# Side-chain changes in a minibinder against a jacalin-type lectin

The binder covers a surface made mostly of loops, with a strand at one edge, on a jacalin-type lectin domain-containing protein from Aspergillus. The binder is helical and 80 residues long. All structures and outcomes here come from computational prediction, not from laboratory measurement.

Target sequence: MPIRIPQYADIHTPSAPTSRTETYGRNTGTPFSIYPDHDATTVKTLEIWEGRASGDSAGLWVIKGLRITWFNDQRKQLYNHPQDGDQLKILTFATNETMTECSIRAAWRVDRIEIVTSRGQHLVAGGEGGTPYRNVARGSLVGYTGSAGWEVDNISVLYR

Starting design: MADLKLYEDALRNVPSMTPRQADEMMARVQGDAHESLTREDRAEVRRRSGEKSAAQGGPGERQMMANMIQATIEVAREKQ

Folding the sequences together gives this model.
């Protein structure tokens, strides 16, 4: 019987290590992470605020904020500048439901998030600005990292 | 192949662009870079852009746009 030493006991080969896409959007703003404190959980409910951009991008419909509830009921949010007219889009994953397509539009900031799931759900938040990055992730959504000011300036997708 | 002319024209015109022109131009530059540069090179663009902005002490949006385009030009030239 091999002796379990701290290194072997502490080295879990994750059955699905967390992947991170490259970063989409401009390189500015305050860093954020919407990521669970425990690696064993995935996103249950994704809520996305969308609305009109401010500043030089006035008139575009963009991503304004995110709220995530994980299956362990932990919850985190980024929504720095609520404005009248912002709308909320919601996607709730069933147990074992995965993303089959995950796409981002971004350039000056994050313009759009789109997800298609294994059960046929389709989340679309944001507008037509930016450049499209299609099929950047698939599998189980874990969270997002990025940077934000009044809006979300850039984003990376964390997934398994 | 990276479209250096697009990037150089964009950089030259940043100060005179309307907000709509700036958004459209940034989408064109970043879209071309996505198709023509590797993921590693695009990460280097982001690193250099951040370095330029830090050296400038938190520049405004137009200078940050210029920094990103300048970084894109630098990386594209080194890789061609």
């Amino acid at each position: 019987m091999p002796i379990r030493i701290p290194q072997y006991a502490d080295i879990h080969t994750p059955s699905a290590p967390t992947s991170r896409t490259e970063t989409y959007g401009r390189n500015t703003g305050t860093p954020f992470s919407i990521y669970p404190d425990h690696d064993a959980t995935t996103v249950k409910t994704l809520e996305i605020w969308e609305g009109r951009a401010s500043g030089d991008s006035a008139g575009l419909w963009v991503i304004k904020g995110l709220r995530i509830t994980w299956f362990n009921d932990q919850r985190k949010q980024l929504y720095n500048h609520p404005q009248d007219g912002d709308q909320l889009k919601i996607l709730t994953f069933a147990t074992n439901e995965t993303m089959t397509e995950c796409s981002i539009r971004a350039a000056w900031r994050v313009d759009r998030i789109e997800i298609v799931t294994s059960r046929g759900q389709h989340l679309v938040a944001g507008g037509e600005g930016g450049t499209p990055y299609r099929n950047v992730a698939r599998g189980s959504l874990v969270g997002y990292t990025g940077s934000a000011g009044w809006e979300v300036d850039n984003i990376s997708v964390l997934y398994r | 192949m990276a479209d250096l002319k697009l990037y150089e024209d964009a950089l030259r015109n940043v100060p005179s662009m309307t907000p709509r022109q700036a958004d459209e131009m940034m989408a064109r530059v970043q879209g071309d870079a996505h198709e023509s540069l590797t993921r590693e090179d695009r990460a280097e663009v982001r690193r250099r852009s951040g370095e330029k902005s830090a050296a400038q002490g938190g520049p405004g949006e137009r200078q940050m746009m210029a920094n990103m385009i300048q970084a894109t030009i630098e990386v594209a030239r080194e890789k061609q």

Each step alters the best design so far and is compared with it. Changes carry forward only where stated.

## 1. S16A

Binder Ser16, in helix 1, makes no lasting contact with the target. Under S16A, the predicted interaction is essentially unaffected. Alanine is equally uninvolved, so the hydroxyl probably matters little.

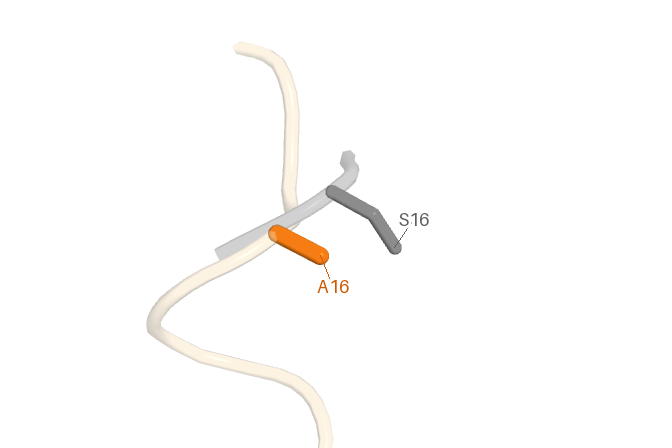
S16A, with no target residue near enough to draw; close-ups show old side chains in gray, new ones in orange and target residues in blue. Here and below, any dashes link polar atoms that lie close in one sampled model; some don't hold up in repeat predictions, and the text doesn't count them.

## 2. M64E

Binder Met64, in helix 4, rests against target Thr28. With M64E, the binder is predicted to grip better, and the change is kept. Glutamate touches the same threonine, so the contacts do not explain the gain, though a long polar side chain may suit this polar loop.

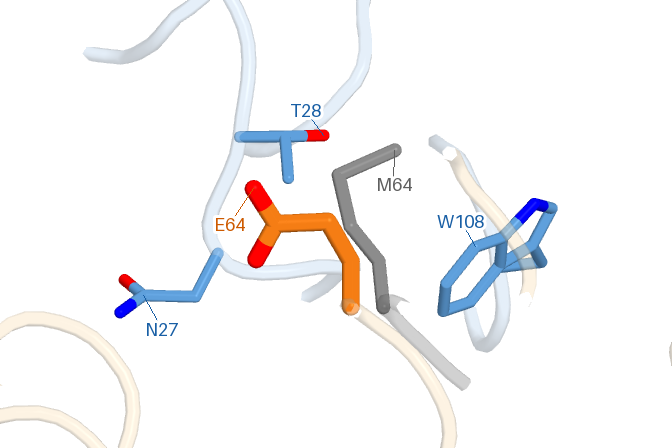
M64E beside target Asn27, Thr28 and Trp108.

## 3. R20W

Binder Arg20, in helix 2, grazes target Asp56 and Leu60. R20W weakens predicted binding. Tryptophan lies against target Ala58 and Leu60, but this may not repay the loss of a positive charge near the aspartate.

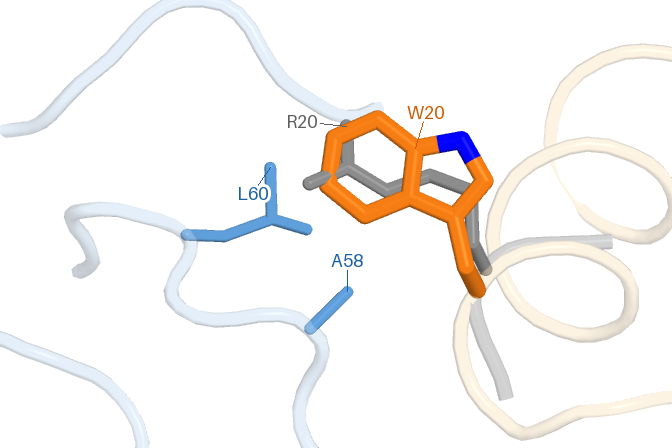
R20W beside target Ala58 and Leu60.

## 4. Q30M

Binder Gln30, in helix 2, touches target Ala107 and hydrogen-bonds to its backbone. After Q30M, the computed affinity is higher, and the change is kept. Methionine retains the contact without the hydrogen bond, while binder Asp23 gains a salt bridge to target Arg109. The site appears to prefer nonpolar packing.

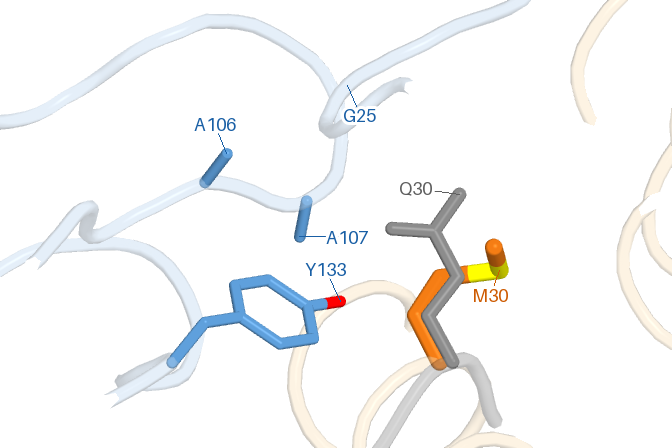
Q30M among target Gly25, Ala106, Ala107 and Tyr133.

## 5. R46M

Binder Arg46, in helix 3, lies along target Thr23 and Asn27 and hydrogen-bonds to the backbone of Gly25 and Arg26. The predicted affinity with R46M trails that of the best design so far. Methionine still touches the loop and keeps a backbone hydrogen bond to Asn27, but cannot replace arginine's side-chain donors, the likely cost. Binder Glu61 also loses its salt bridge to target Arg26.

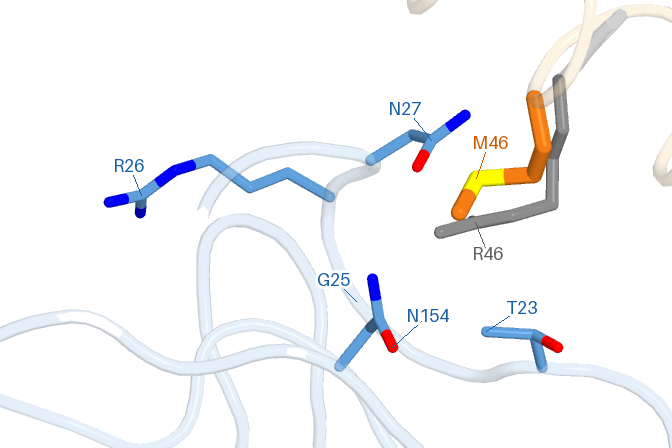
R46M beside target Thr23, Gly25, Arg26 and Asn27.

## 6. P19S/E64F

Binder Pro19, in helix 2, brushes target Asp56, while binder Glu64 now touches target Thr28 and Trp108. Under P19S/E64F, the modelled interaction is strongly disfavoured. Both new residues keep these partners, but binder Met26 loses target Trp108. Either the ring's bulk or the loss of proline's rigidity could be responsible.

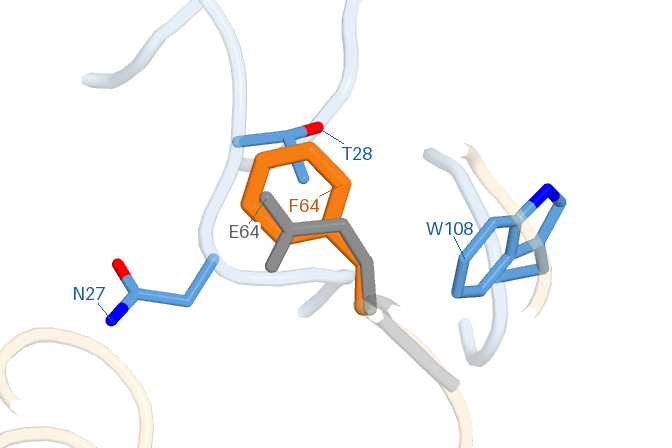
E64F beside target Asn27, Thr28 and Trp108.

## 7. G31I

Binder Gly31, in helix 2, makes only slight contact with target Thr131 on the strand. With G31I, the predicted grip is much worse. Isoleucine presses against Thr131, and its branched side chain probably crowds a place where helix and strand approach closely.

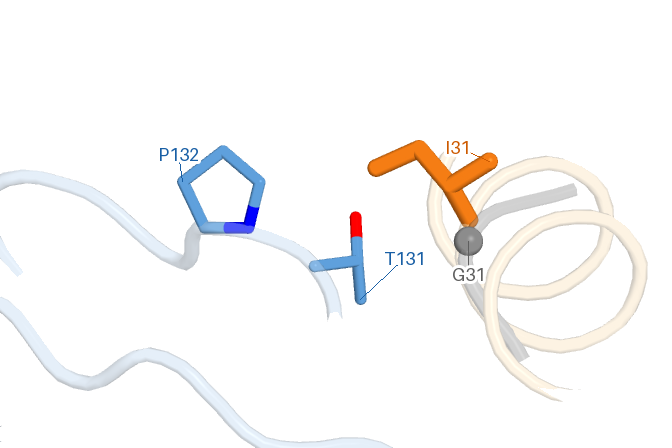
G31I beside target Thr131 and Pro132.

## 8. S49A/M68F

Binder Ser49, in helix 3, grazes target Asn27, and binder Met68, in helix 4, touches target Arg26 and Asn27. S49A/M68F strengthens predicted binding, and both changes are kept. Ala49 remains peripheral, Phe68 meets Asn27 and target Trp108, and binder Arg46 gains a hydrogen bond to the backbone of target Thr23. Aromatic packing with the tryptophan is plausible as a cause, but neither change is tested alone.

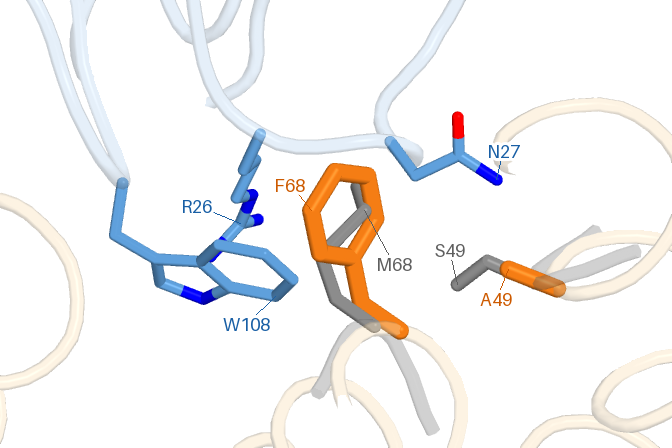
S49A/M68F near target Arg26, Asn27 and Trp108.

## 9. D23Q/R39T

Binder Asp23, in helix 2, pairs with target Arg109. Binder Arg39, in helix 3, touches target Thr21 and Glu22 and hydrogen-bonds to the backbone of target Arg20. After D23Q/R39T, the expected affinity is lower. Gln23 contacts target Leu60 instead, and Thr39 hydrogen-bonds to Glu22. Losing the salt bridge, arginine's reach, or both may account for the decline.

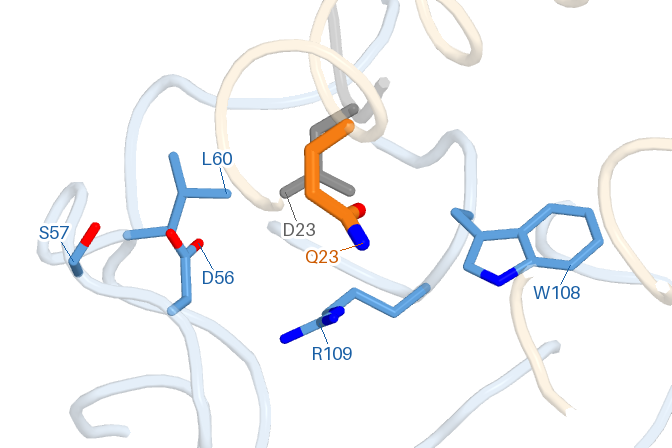
D23Q near target Asp56, Leu60, Trp108 and Arg109.

## 10. M30F

Binder Met30 sits against target Ala107 and Trp108. The predicted affinity with M30F roughly equals that of the best design so far, so methionine stays. Phenylalanine keeps both partners and adds target Gly25, while binder Phe68 loses target Asn27. The site seems to accept either nonpolar side chain.

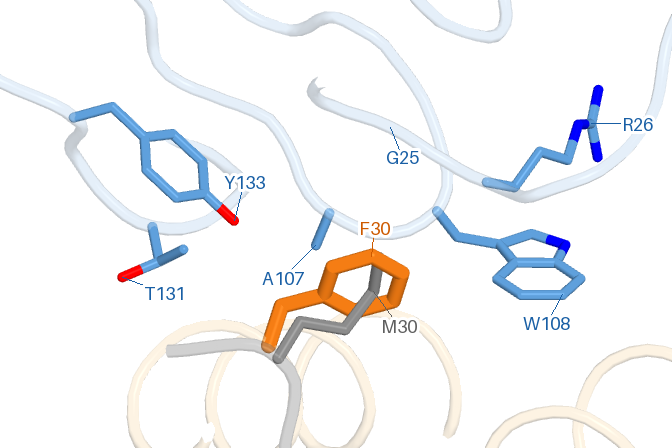
M30F among target Gly25, Ala107, Trp108 and Tyr133.

## 11. H34L

Binder His34, in helix 2, lies against target Tyr133 on the strand. Under H34L, the computed interaction is disfavoured. Leucine keeps the contact, so the reason is uncertain; a flat, polar ring may match the tyrosine better.

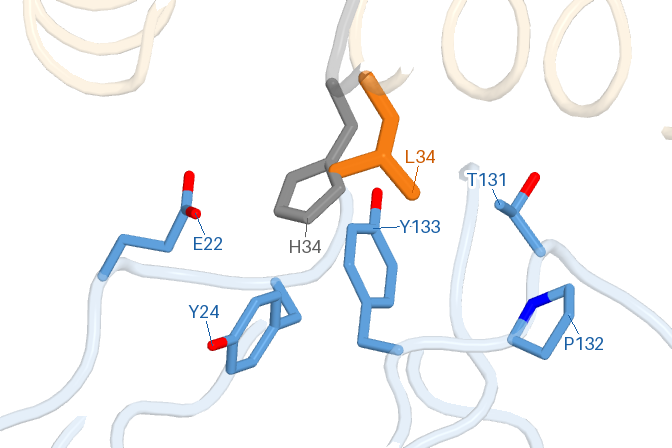
H34L near target Glu22, Tyr24 and Tyr133.

## 12. E64M/M65Y

Binder Glu64 touches target Thr28 and Trp108, and neighbouring binder Met65 also meets Trp108. With E64M/M65Y, the binder is predicted to grip far worse. No reliable bound arrangement emerges, so new contacts cannot be assigned. The pair reverses the gain of step 2, and tyrosine may also be too bulky.

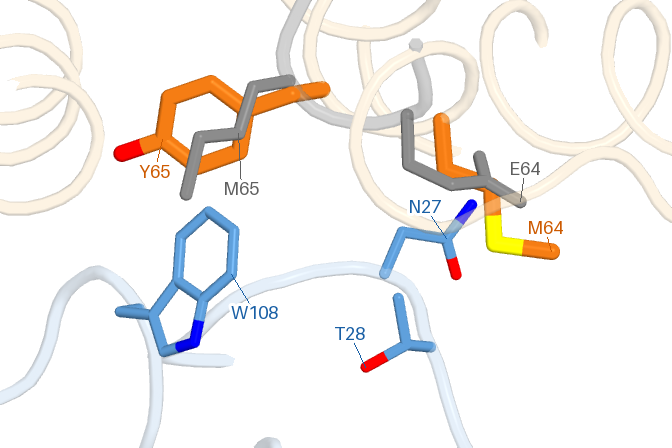
E64M/M65Y with target Asn27, Thr28 and Trp108.

## 13. R46L

Binder Arg46 now hydrogen-bonds to target Asn27 and to the backbone of Thr23, Gly25 and Arg26. R46L greatly weakens modelled binding. Leucine merely touches Asn27, and the hydrogen bonds are gone. As with methionine, a nonpolar side chain apparently cannot satisfy this loop's backbone.

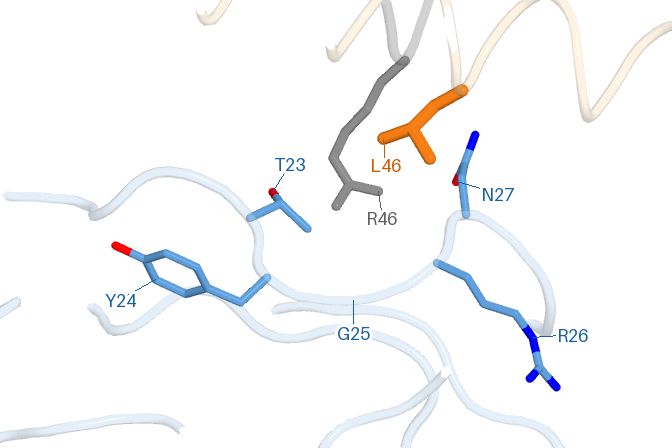
R46L along the target loop from Thr23 to Asn27.

## 14. G31R/F68A

Binder Gly31 skims target Thr131, and binder Phe68 rests on target Asn27 and Trp108. After G31R/F68A, the predicted affinity is much lower. Arg31 meets Thr131, while Ala68 scarcely reaches Trp108. Crowding at the strand, as suspected in step 7, and lost aromatic packing could both contribute.

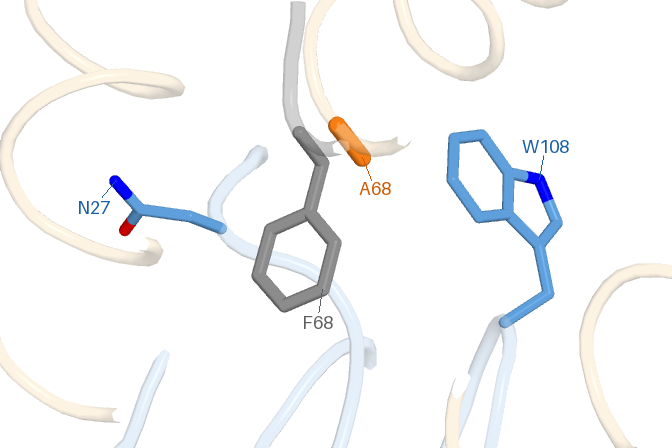
F68A beside target Asn27 and Trp108.

## 15. E64S

Binder Glu64 spans target Thr28 and Trp108. The computed affinity with E64S falls far below that of the best design so far. Serine touches only Trp108, and binder Arg46 loses hydrogen bonds to target Thr23 and Asn27. Polarity alone seems insufficient: since methionine also does worse here, glutamate's length and charge may both matter.

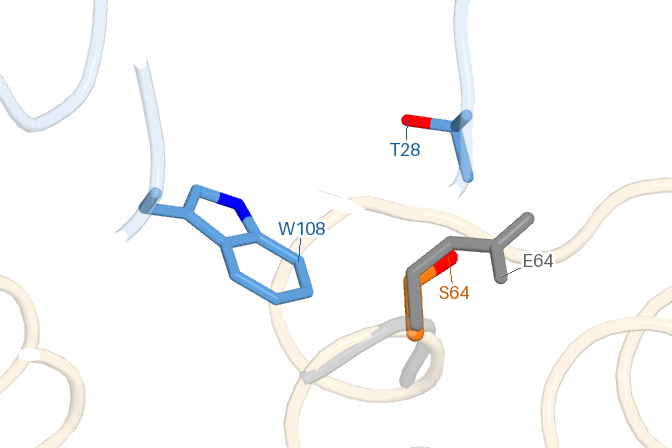
E64S beside target Thr28 and Trp108.

## 16. R42F

Binder Arg42, in helix 3, forms a salt bridge with target Glu22. Under R42F, the predicted interaction is heavily disfavoured. Phenylalanine finds no stable partner, and binder Arg39 and Arg46 lose hydrogen bonds to the target backbone. The salt bridge probably holds the whole helix in register.

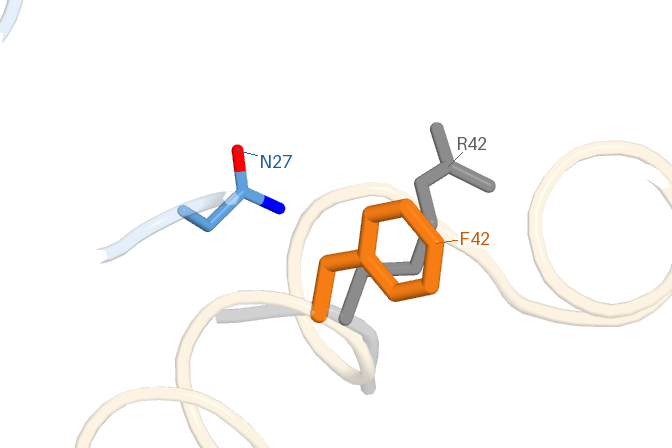
R42F with target Asn27, the old binder superimposed on the new pose.

## 17. A27S/M65L

Binder Ala27, in helix 2, sits against target Gly130, and binder Met65 against target Trp108. With A27S/M65L, the expected grip is much worse. Both contacts persist, but binder Asp23 loses its salt bridge and binder Arg46 loses hydrogen bonds to the target backbone. Either change could be shifting the binder.

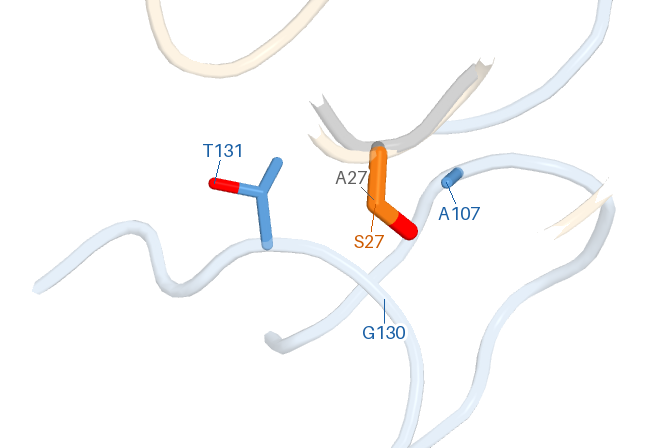
A27S near target Ala107, Gly130 and Thr131.

## 18. K5R/M65L

Binder Lys5, in helix 1, has no consistent target partner, while binder Met65 touches target Trp108. K5R/M65L weakens predicted binding. Arg5 stays off the interface and Leu65 keeps Trp108, yet the same polar contacts vanish as in step 17. This points to the shared, branched leucine, and the larger drop there hints at an added cost from Ser27, though neither is isolated.

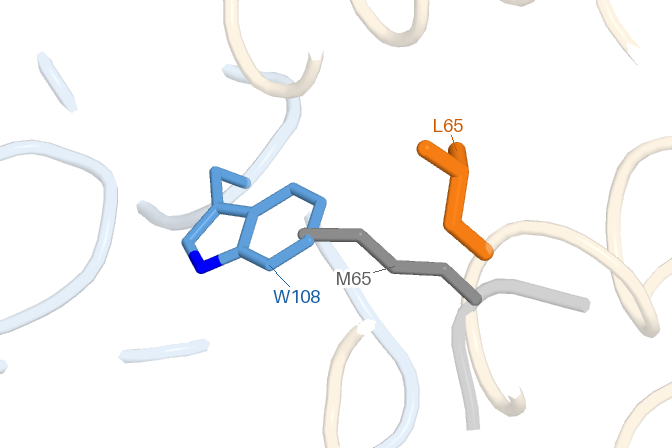
M65L beside target Trp108.

## 19. E61V

Binder Glu61, in helix 4, pairs with target Arg26 and touches target Trp108. After E61V, the modelled affinity is lower. Valine hardly reaches Trp108 and cannot form the salt bridge, so it probably lacks both the length and the charge needed.

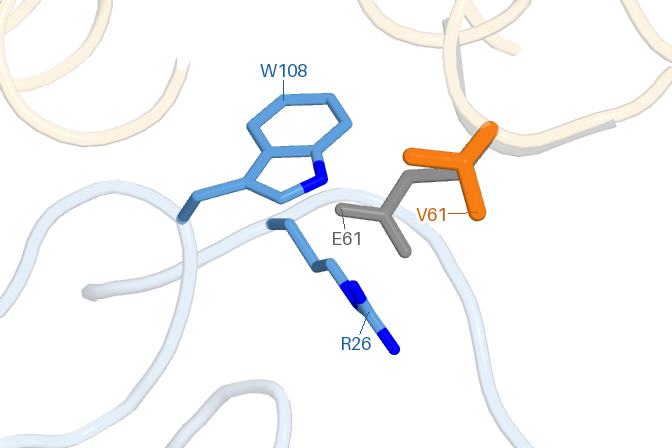
E61V beside target Arg26 and Trp108.

## What the target wants from a binder

The best design overall comes from step 8 and carries Q30M/S49A/M64E/M68F. It is predicted to bind far better than the starting design, and its interface is modelled with confidence.

Final design: MADLKLYEDALRNVPSMTPRQADEMMARVMGDAHESLTREDRAEVRRRAGEKSAAQGGPGERQEMANFIQATIEVAREKQ

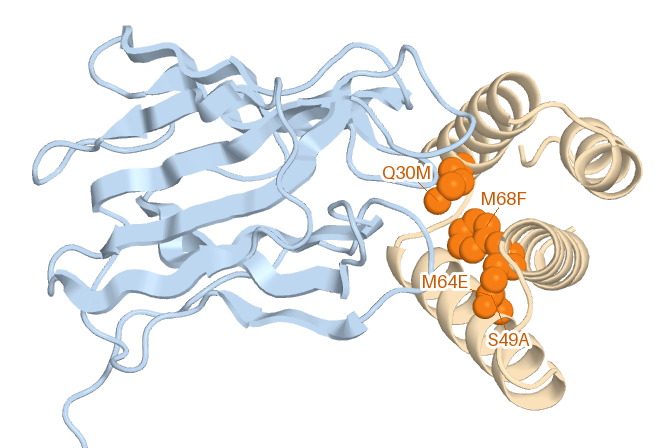
The final complex, with the target in pale blue, the binder in pale orange and side chains that differ from the start as orange spheres.

Along the target loop from Arg20 to Thr28, the predictions favour long, charged side chains. Binder Arg46 supplies hydrogen bonds to the backbone, binder Arg42 and Glu61 pair with target Glu22 and Arg26, and binder Glu64 reaches target Thr28. They also favour keeping binder Arg20 and, on evidence from a joint change, binder Asp23 and Arg39.

Around target Ala107 and Trp108, they favour nonpolar packing: methionine or phenylalanine at binder position 30, and probably methionine at 65 and phenylalanine at 68. At the edge with the strand, they favour binder Gly31 and His34, and tentatively Ala27.

The changes to avoid, by these predictions, are nonpolar replacements for the charged anchors, a short side chain at binder position 64 and bulk at 31. Added contact alone does not ensure a better predicted binder.